Designing a nanobody against a lipoate--protein ligase

The target was a lipoate--protein ligase from unclassified Candidatus Bathyarchaeota, possibly a single domain of it.

Target sequence: MIGTSELKAQGGKLIRVECDVHERSNVVMRLIITGDFFLHPEEAIEELEGSLLMLRAEPEILTSHIQSFFAKEYTLVGAKPEDFVNAILNAISDAKAGKQ

Starting nanobody, numbered sequentially along the chain: QVQLVESGGGLVQAGDSLRLSCAASGRISSTLAAGWFRQALGKEREFVAVISGDGDDTYYTDSVKGRFTISRDNAKNTVYLQMNSLKPEDTAVYYCARASELLGGRALREEEYDYWGQGTQVTVSS

Folding the sequences together gives this model.
């Protein structure tokens, strides 16, 4: 099940998420985050994306992992961690709304 | 056809300032990320600075923080690099780069940029 979201952060930049949630297992199979924000070090975005793979696509589980990721020392410009939580959960919700 | 043209490079003394300009021609979006990269002789090209599409957010490599300022004028489709307190280690060919899509957390990677200038030489003598 494919889902997408676009969120404009408060006073900030666009965050776009695309995800693929496996219907039977309710597991995040793929997640790609783009937008008009900066995240350092340069490998950090793939670490965030990868940390969510194979998790159950449940709001509480995903929120906890996203918050734990941003508790580490990263530099984020143009967005806040809660913007990523909201954008990712919106994409997950979109994927489930399109199910048959 | 799309082209980026850098200007403003030259030979200066340590402590001097230079301002680089990068004018875009053609159909390059003026609302996507833009960056400056540099390549010193015998070295790999490295990230220097990036600016968001609206010009409000910037990020710099550590060695230039507080000395360099990236800016843009979207009406002129031009990106600038103000370089103050220049050091001999800033000697390089400086390249501007423009995105063709939203890069997000990938904006520091040179391989994510589709449009490149020919470069302008900056030489800082001690």
């Amino acid at each position: 099940m494919i889902g997408t979201s676009e969120l404009k952060a408060q006073g900030g930049k666009l965050i776009r998420v695309e995800c693929d949630v496996h219907e039977r297992s309710n597991v995040v199979m793929r997640l790609i985050i783009t937008g008009d924000f900066f995240l350092h070090p340069e490998e950090a975005i793939e670490e965030l994306e990868g940390s969510l793979l194979m998790l159950r696509a449940e709001p509480e589980i995903l929120t906890s992992h996203i918050q734990s990721f941003f508790a580490k020392e990263y530099t984020l410009v143009g967005a806040k961690p809660e913007d990523f939580v909201n954008a990712i959960l919106n994409a997950i919700s979109d994927a489930k709304a399109g199910k048959q | 056809q799309v082209q980026l043209v850098e200007s403003g490079g030259g030979l200066v003394q340590a402590g001097d300032s230079l301002r680089l300009s990068c004018a875009a021609s053609g159909r390059i979006s003026s609302t996507l990320a833009a960056g400056w990269f540099r390549q010193a002789l015998g070295k790999e090209r490295e990230f220097v600075a990036v600016i968001s599409g609206d010009g409000d957010d910037t990020y710099y490599t550590d060695s230039v923080k507080g000395r360099f300022t990236i800016s843009r004028d979207n009406a002129k489709n031009t990106v600038y690099l103000q370089m103050n307190s220049l050091k001999p280690e800033d000697t390089a060919v400086y390249y501007c780069a423009r995105a063709s899509e939203l890069l997000g957390g990938r904006a520091l990677r040179e391989e994510e940029y589709d449009y490149w200038g020919q470069g302008t030489q900056v030489t800082v003598s001690s």

All structures and binding outcomes here were computer predictions, with designs judged by a model's score for the interface rather than by measurement.

The first mutant, Leu108Ser, was expected to leave affinity about unchanged. Leu108, in the binder's CDR3, had rested against target His40, whereas the small, polar serine only grazed His40 and Glu42. In CDR2, Asp57 gained packing on target Phe38, while Gly53 and Tyr59 lost hydrogen bonds to target Asp36 and His40. The leucine's bulk appeared dispensable, but the starting design remained the current lead.

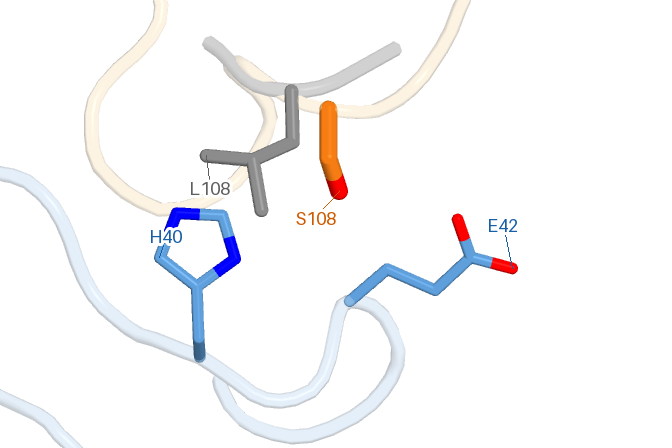
Leu108Ser beside target His40 and Glu42, with the old side chain in gray, the new one in orange and target residues in blue. Only one of the repeated predictions is pictured each time, with dashes for its possible hydrogen bonds; only those that persist from model to model count as bonds in the text.

Thr58Ile/Ala107Ser was less likely to bind, by the model. Thr58 in CDR2 had lain at the fringe of target Phe38 and Val77, and Ala107 in CDR3 had packed against Phe38. The mutant could not be placed reliably on the target, so its contacts offered no explanation, and the pair was dropped.

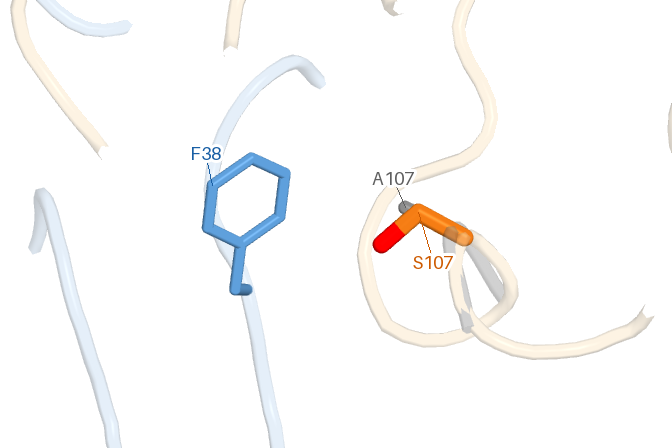
Ala107Ser with target Phe38.

Ala33Pro/Thr58Ile was superior by the score and became the current lead. Position 33, in CDR1, made no consistent contact as either alanine or proline, and Ile58 brushed target Phe38 and Val77 much as threonine had. Binder Ser52 lost its packing on Phe38, and Gly53 its backbone hydrogen bond to target Asp36. These changes did not explain the gain. Proline restricts the backbone and may have steadied CDR1, but neither substitution was tested alone.

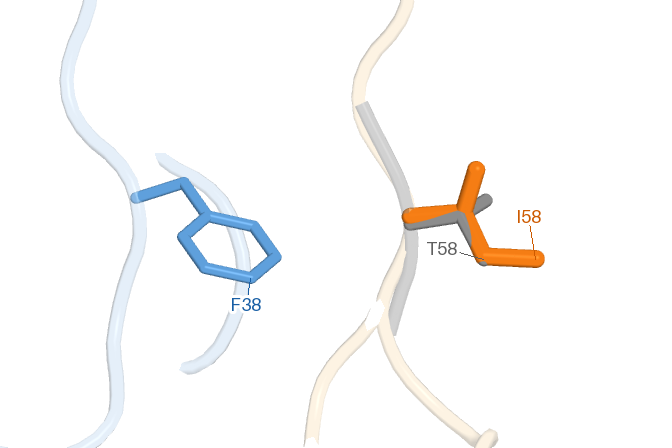
Thr58Ile with target Phe38.

Gly105Tyr/Leu108Phe was expected to reduce affinity sharply. Gly105 in CDR3 had sat close to target Phe37, Leu39, Glu42 and Ile45, and Leu108 had lain against His40. With both aromatic rings added, the model found no convincing binding mode. A glycine so near the target may leave no room for a ring, although the phenylalanine could also have contributed. Neither was kept.

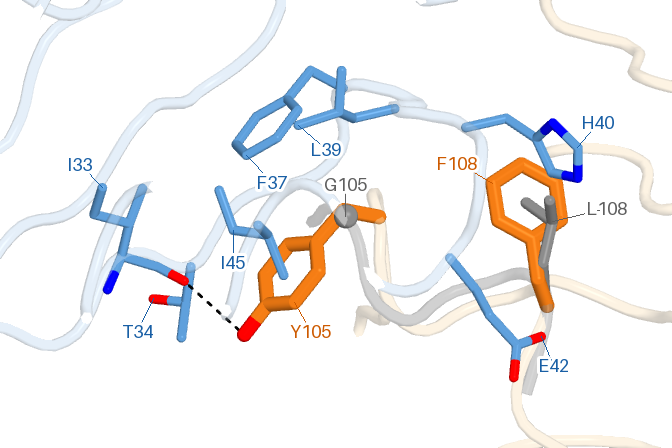
Gly105Tyr/Leu108Phe among target Ile33, Thr34, Phe37, Leu39, His40, Glu42 and Ile45.

Ala107Ser on its own scored about level with the current lead. Serine packed on target Phe38 as alanine had, and its hydroxyl gained no hydrogen bond to the target. The position tolerated a small polar group in this setting without profiting from it, and the lead was unchanged.

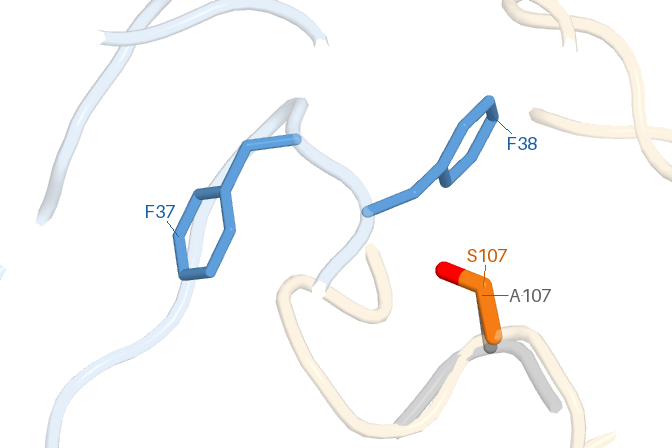
Ala107Ser near target Phe37 and Phe38.

By the model, Asp57Glu was far less likely to bind. Asp57 in CDR2 had formed a salt bridge with target Lys13 while packing against Val77, and the mutant had no dependable placement. Glutamate keeps the charge but adds a methylene group, so the site probably required the shorter reach of aspartate as well as its charge. Asp57 stayed.

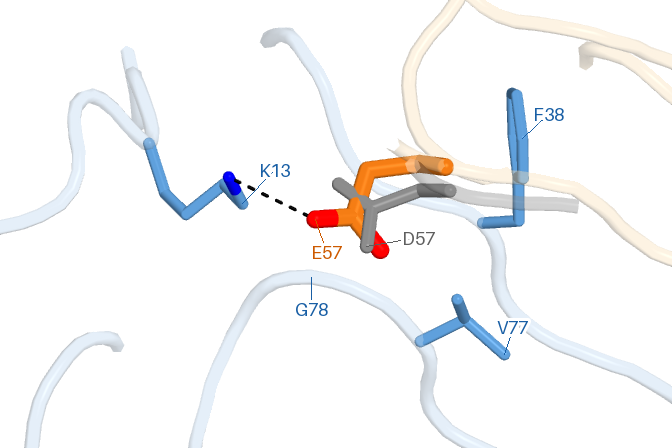
Asp57Glu with target Lys13, Phe38, Val77 and Gly78.

Ala107Ser/Leu108Ser was expected to enhance affinity and was carried forward. Ser107 kept the packing on target Phe38 and now hydrogen-bonded to His40, while Ser108 gave up leucine's packing and only skimmed His40 and Glu42. Binder Tyr59 lost its own hydrogen bond to His40, but Gly105 gained a backbone-to-backbone bond with target Phe37.

Each serine had been neutral alone, though Ser108 had been tested in the starting design. One plausible reading was that removing the leucine let CDR3 settle closer, bringing the Ser107 hydroxyl within reach of the histidine.

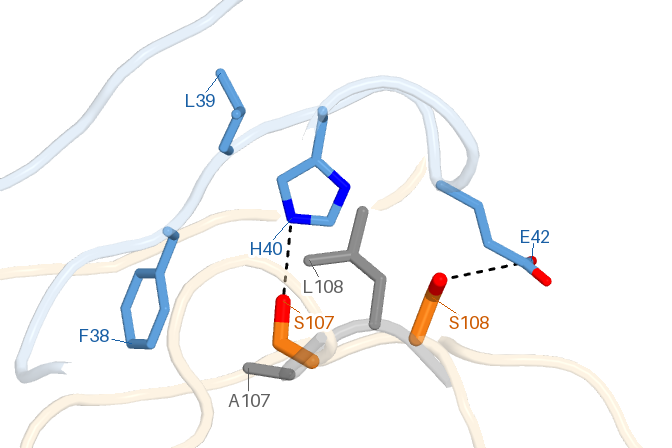
Ala107Ser/Leu108Ser beside target Phe38, Leu39, His40 and Glu42.

Leu32Tyr made the nanobody more likely to bind, by the model, and joined the current lead. Neither leucine nor tyrosine at this CDR1 position touched the target consistently, so contacts did not account for the improvement. An indirect effect on the shape of the binder's loops was possible.

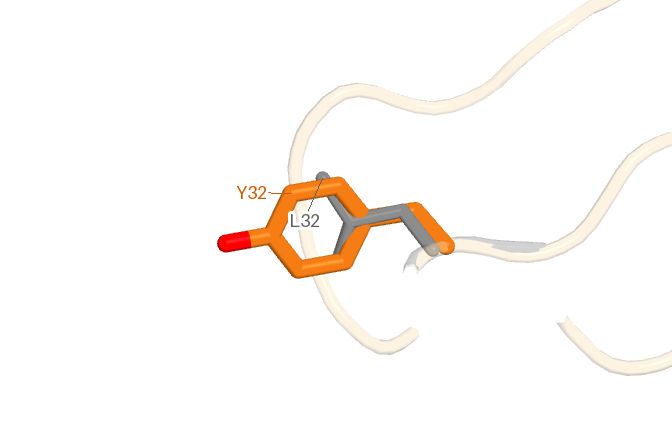
Leu32Tyr, with no target residue close enough to be drawn.

Val50Ile/Ser108Tyr was greatly inferior by the score. Ile50 in CDR2 packed on target Phe38 as valine had. Tyr108 made more contact than serine, lying against target His40 and Glu42 and hydrogen-bonding to His40, and binder Ser52 regained Phe38. However, Ser107 lost its bond to His40, and Arg109 its packing on Glu42. The ring may have gained its contacts at its neighbours' expense, though the larger Ile50 could not be excluded as a cause. Both were discarded.

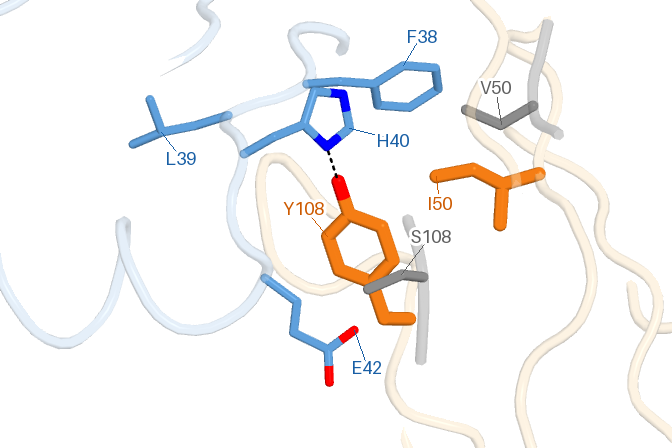
Val50Ile/Ser108Tyr with target Phe38, Leu39, His40 and Glu42.

A large reduction in affinity was expected for Tyr59Trp/Gly104Ser. Tyr59 in CDR2 had packed on target His40 and Thr75, and Gly104 in CDR3 had made a backbone-to-backbone hydrogen bond with target Gly35. The model could not settle on an arrangement for the mutant. Tryptophan may have been too large, or serine may have disturbed a backbone conformation suited to glycine. The lead kept both original residues.

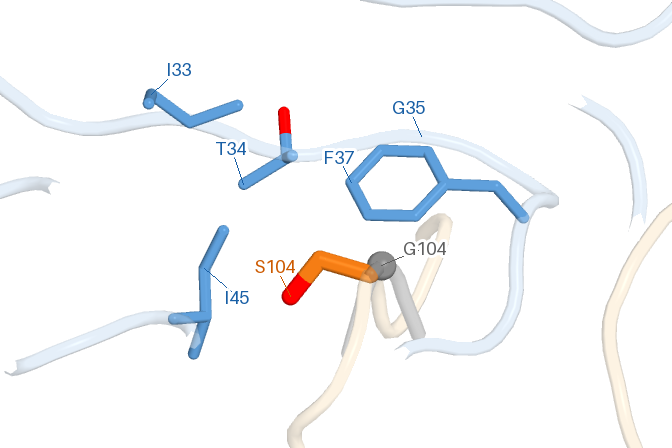
Gly104Ser near target Ile33, Thr34, Gly35, Phe37 and Ile45.

Ile58Trp/Tyr59Asn was inferior by the score and was set aside. Despite its size, Trp58 stayed as peripheral to target Phe38 and Val77 as isoleucine had been. Asn59 packed on Phe38 and His40 and hydrogen-bonded to His40, but lacked tyrosine's contact with target Thr75. Binder Ser52 picked up Phe38, while the bonds from Gly105 to target Phe37 and from Ser107 to His40 disappeared. As with Tyr108, a new hydrogen bond to His40 coincided with loss of the one from position 107, suggesting an unfavorable exchange.

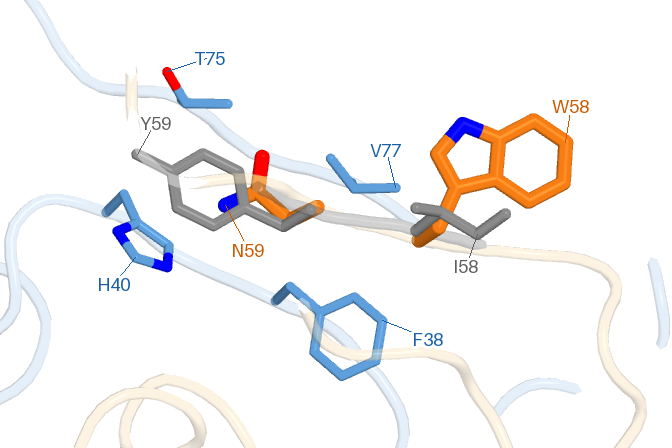
Ile58Trp/Tyr59Asn with target Phe38, His40, Thr75 and Val77.

Ser107Asp was expected to enhance affinity, and this mutant became the current lead. Aspartate preserved serine's packing on target Phe38 and its hydrogen bond to His40, and added packing against His40. A carboxylate is a strong hydrogen-bond acceptor and suits an imidazole, especially if the ring carries some positive charge. Because the substitution was made alone, the gain could be assigned to it, probably through this better pairing.

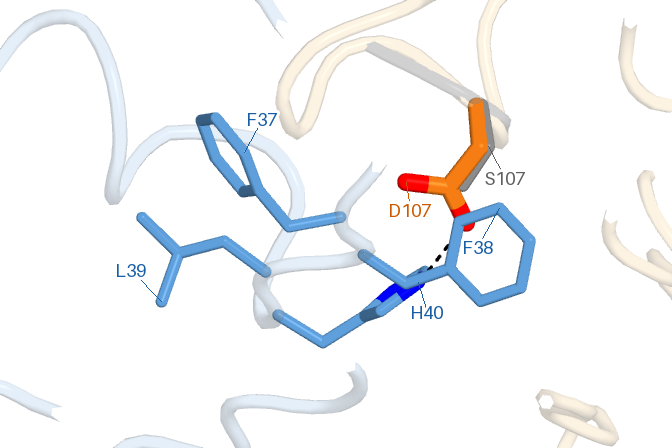
Ser107Asp beside target Phe37, Phe38, Leu39 and His40.

The model rated Leu102Gly/Leu103Ile less likely to bind. Leu102 in CDR3 had covered target Leu14, Gly35 and Asp36, whereas glycine lost Leu14 and scarcely reached the other two. Ile103 retained the backbone hydrogen bond that Leu103 had made with Gly35, and binder Ser52 gained packing on target Phe38. Loss of the hydrophobic cover at 102 was the likelier cause, although it was not isolated. The two leucines were retained.

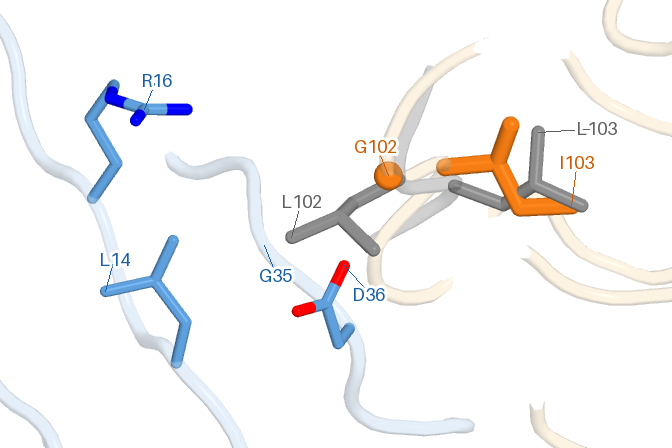
Leu102Gly/Leu103Ile with target Leu14, Arg16, Gly35 and Asp36.

Gly105Asp was far inferior by the score. Gly105 had hydrogen-bonded through its backbone to that of target Phe37, and the mutant yielded no trustworthy complex. Aspartate would have put both bulk and charge where the two main chains met. Together with the earlier mutant containing Tyr105, this suggested that the position had little room for a side chain, and glycine stayed.

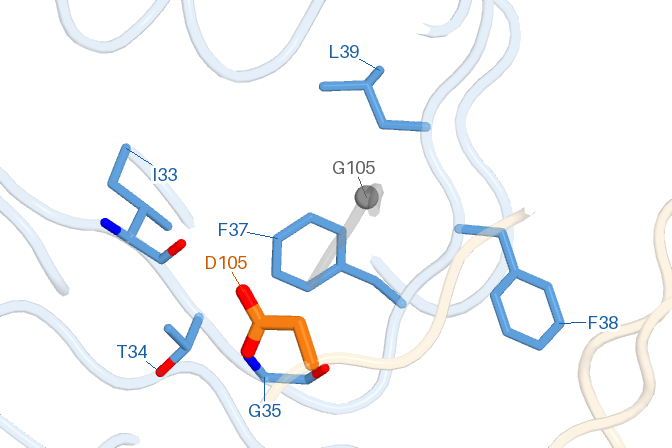
Gly105Asp, laid onto the earlier design's pose, with target Ile33, Thr34, Gly35, Phe37, Phe38 and Leu39.

Asp56Gly/Arg109Tyr was expected to reduce affinity substantially. Asp56 in CDR2 had only glanced off target Lys13, and glycine made no regular contact. Arg109 in CDR3 had formed salt bridges with target Glu42 and Glu46. Tyrosine kept the packing on Glu42 and the hydrogen bond to its backbone, and it packed on and hydrogen-bonded to Glu46, but it could not supply a positive charge. Losing that charge beside an acidic patch probably mattered most, though Gly56 might also have loosened CDR2. The lead did not change.

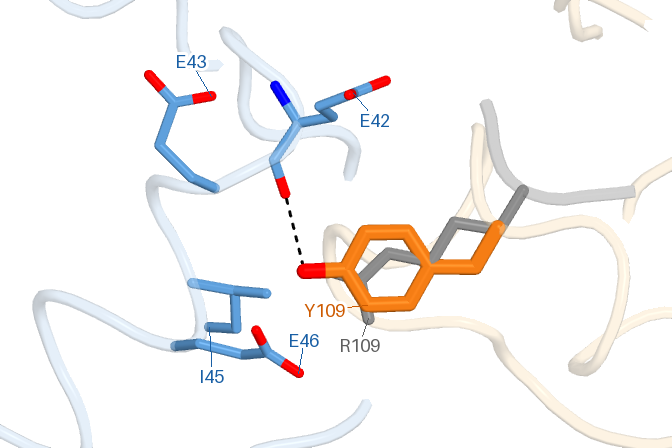
Arg109Tyr with target Glu42, Glu43, Ile45 and Glu46.

Ile58Pro/Asp107Glu was much less likely to bind, by the model, and was not adopted. Pro58 still grazed target Phe38 but no longer Val77. Glu107 packed on Phe38 yet lost both the packing and the hydrogen bond that aspartate had made with His40. Binder Ser108 gained a bond to target Glu42, and Tyr59 shifted from Thr75 to Phe38. Meanwhile Gly105 lost its backbone bond to target Phe37, and Pro33 lost a contact with Phe38 that it had acquired in the lead. Glutamate may have overshot the histidine, proline may have distorted CDR2, or both.

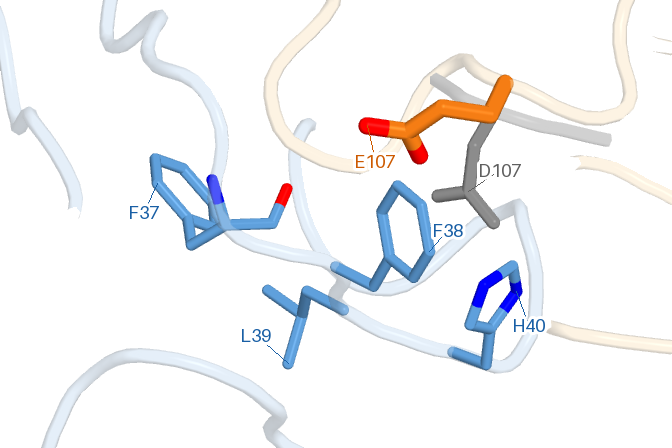
Asp107Glu beside target Phe37, Phe38, Leu39 and His40.

The best design was therefore the lead that emerged from Ser107Asp, carrying Leu32Tyr/Ala33Pro/Thr58Ile/Ala107Asp/Leu108Ser relative to the start. It was far superior to the starting nanobody by the score, and its interface was predicted with confidence.

Final sequence: QVQLVESGGGLVQAGDSLRLSCAASGRISSTYPAGWFRQALGKEREFVAVISGDGDDIYYTDSVKGRFTISRDNAKNTVYLQMNSLKPEDTAVYYCARASELLGGRDSREEEYDYWGQGTQVTVSS

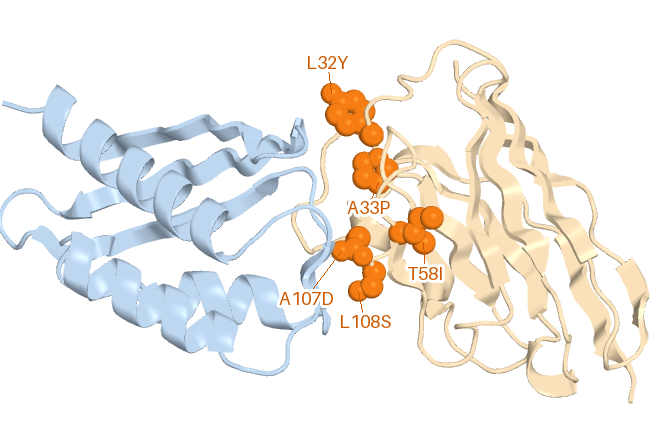
The whole final complex, with the target in pale blue, the binder in pale orange and the side chains that differ from the start as orange spheres.

Against this target, the predictions favored a CDR3 lying close along the main chain. Binder residues 103 to 105 made backbone hydrogen bonds with target Gly35 and Phe37, with glycine preferred at 105 and probably at 104, while hydrophobic Leu102 covered target Leu14. Target Phe38 was surrounded by binder Pro33, Val50, Asp57 and Asp107, and target His40 by Asp107, Tyr59 and the framework residue Phe47. His40 was best served by a short acid at 107 with a small serine beside it at 108. Tyr32 and the Pro33/Ile58 pair also helped, for reasons the contacts left unclear.

The favored design also matched the target's charges. Binder Asp54 and Asp57 paired with target Lys13, Arg109 with Glu42 and Glu46, and Arg106 with Glu49, although Asp54 and Arg106 were never varied. The predictions argued most directly against a longer acid at 57 and against replacing Gly105. From paired substitutions, they also cautioned against aromatic rings at 108, glutamate at 107, and giving up Tyr59, the bulk of Leu102 or the charge of Arg109.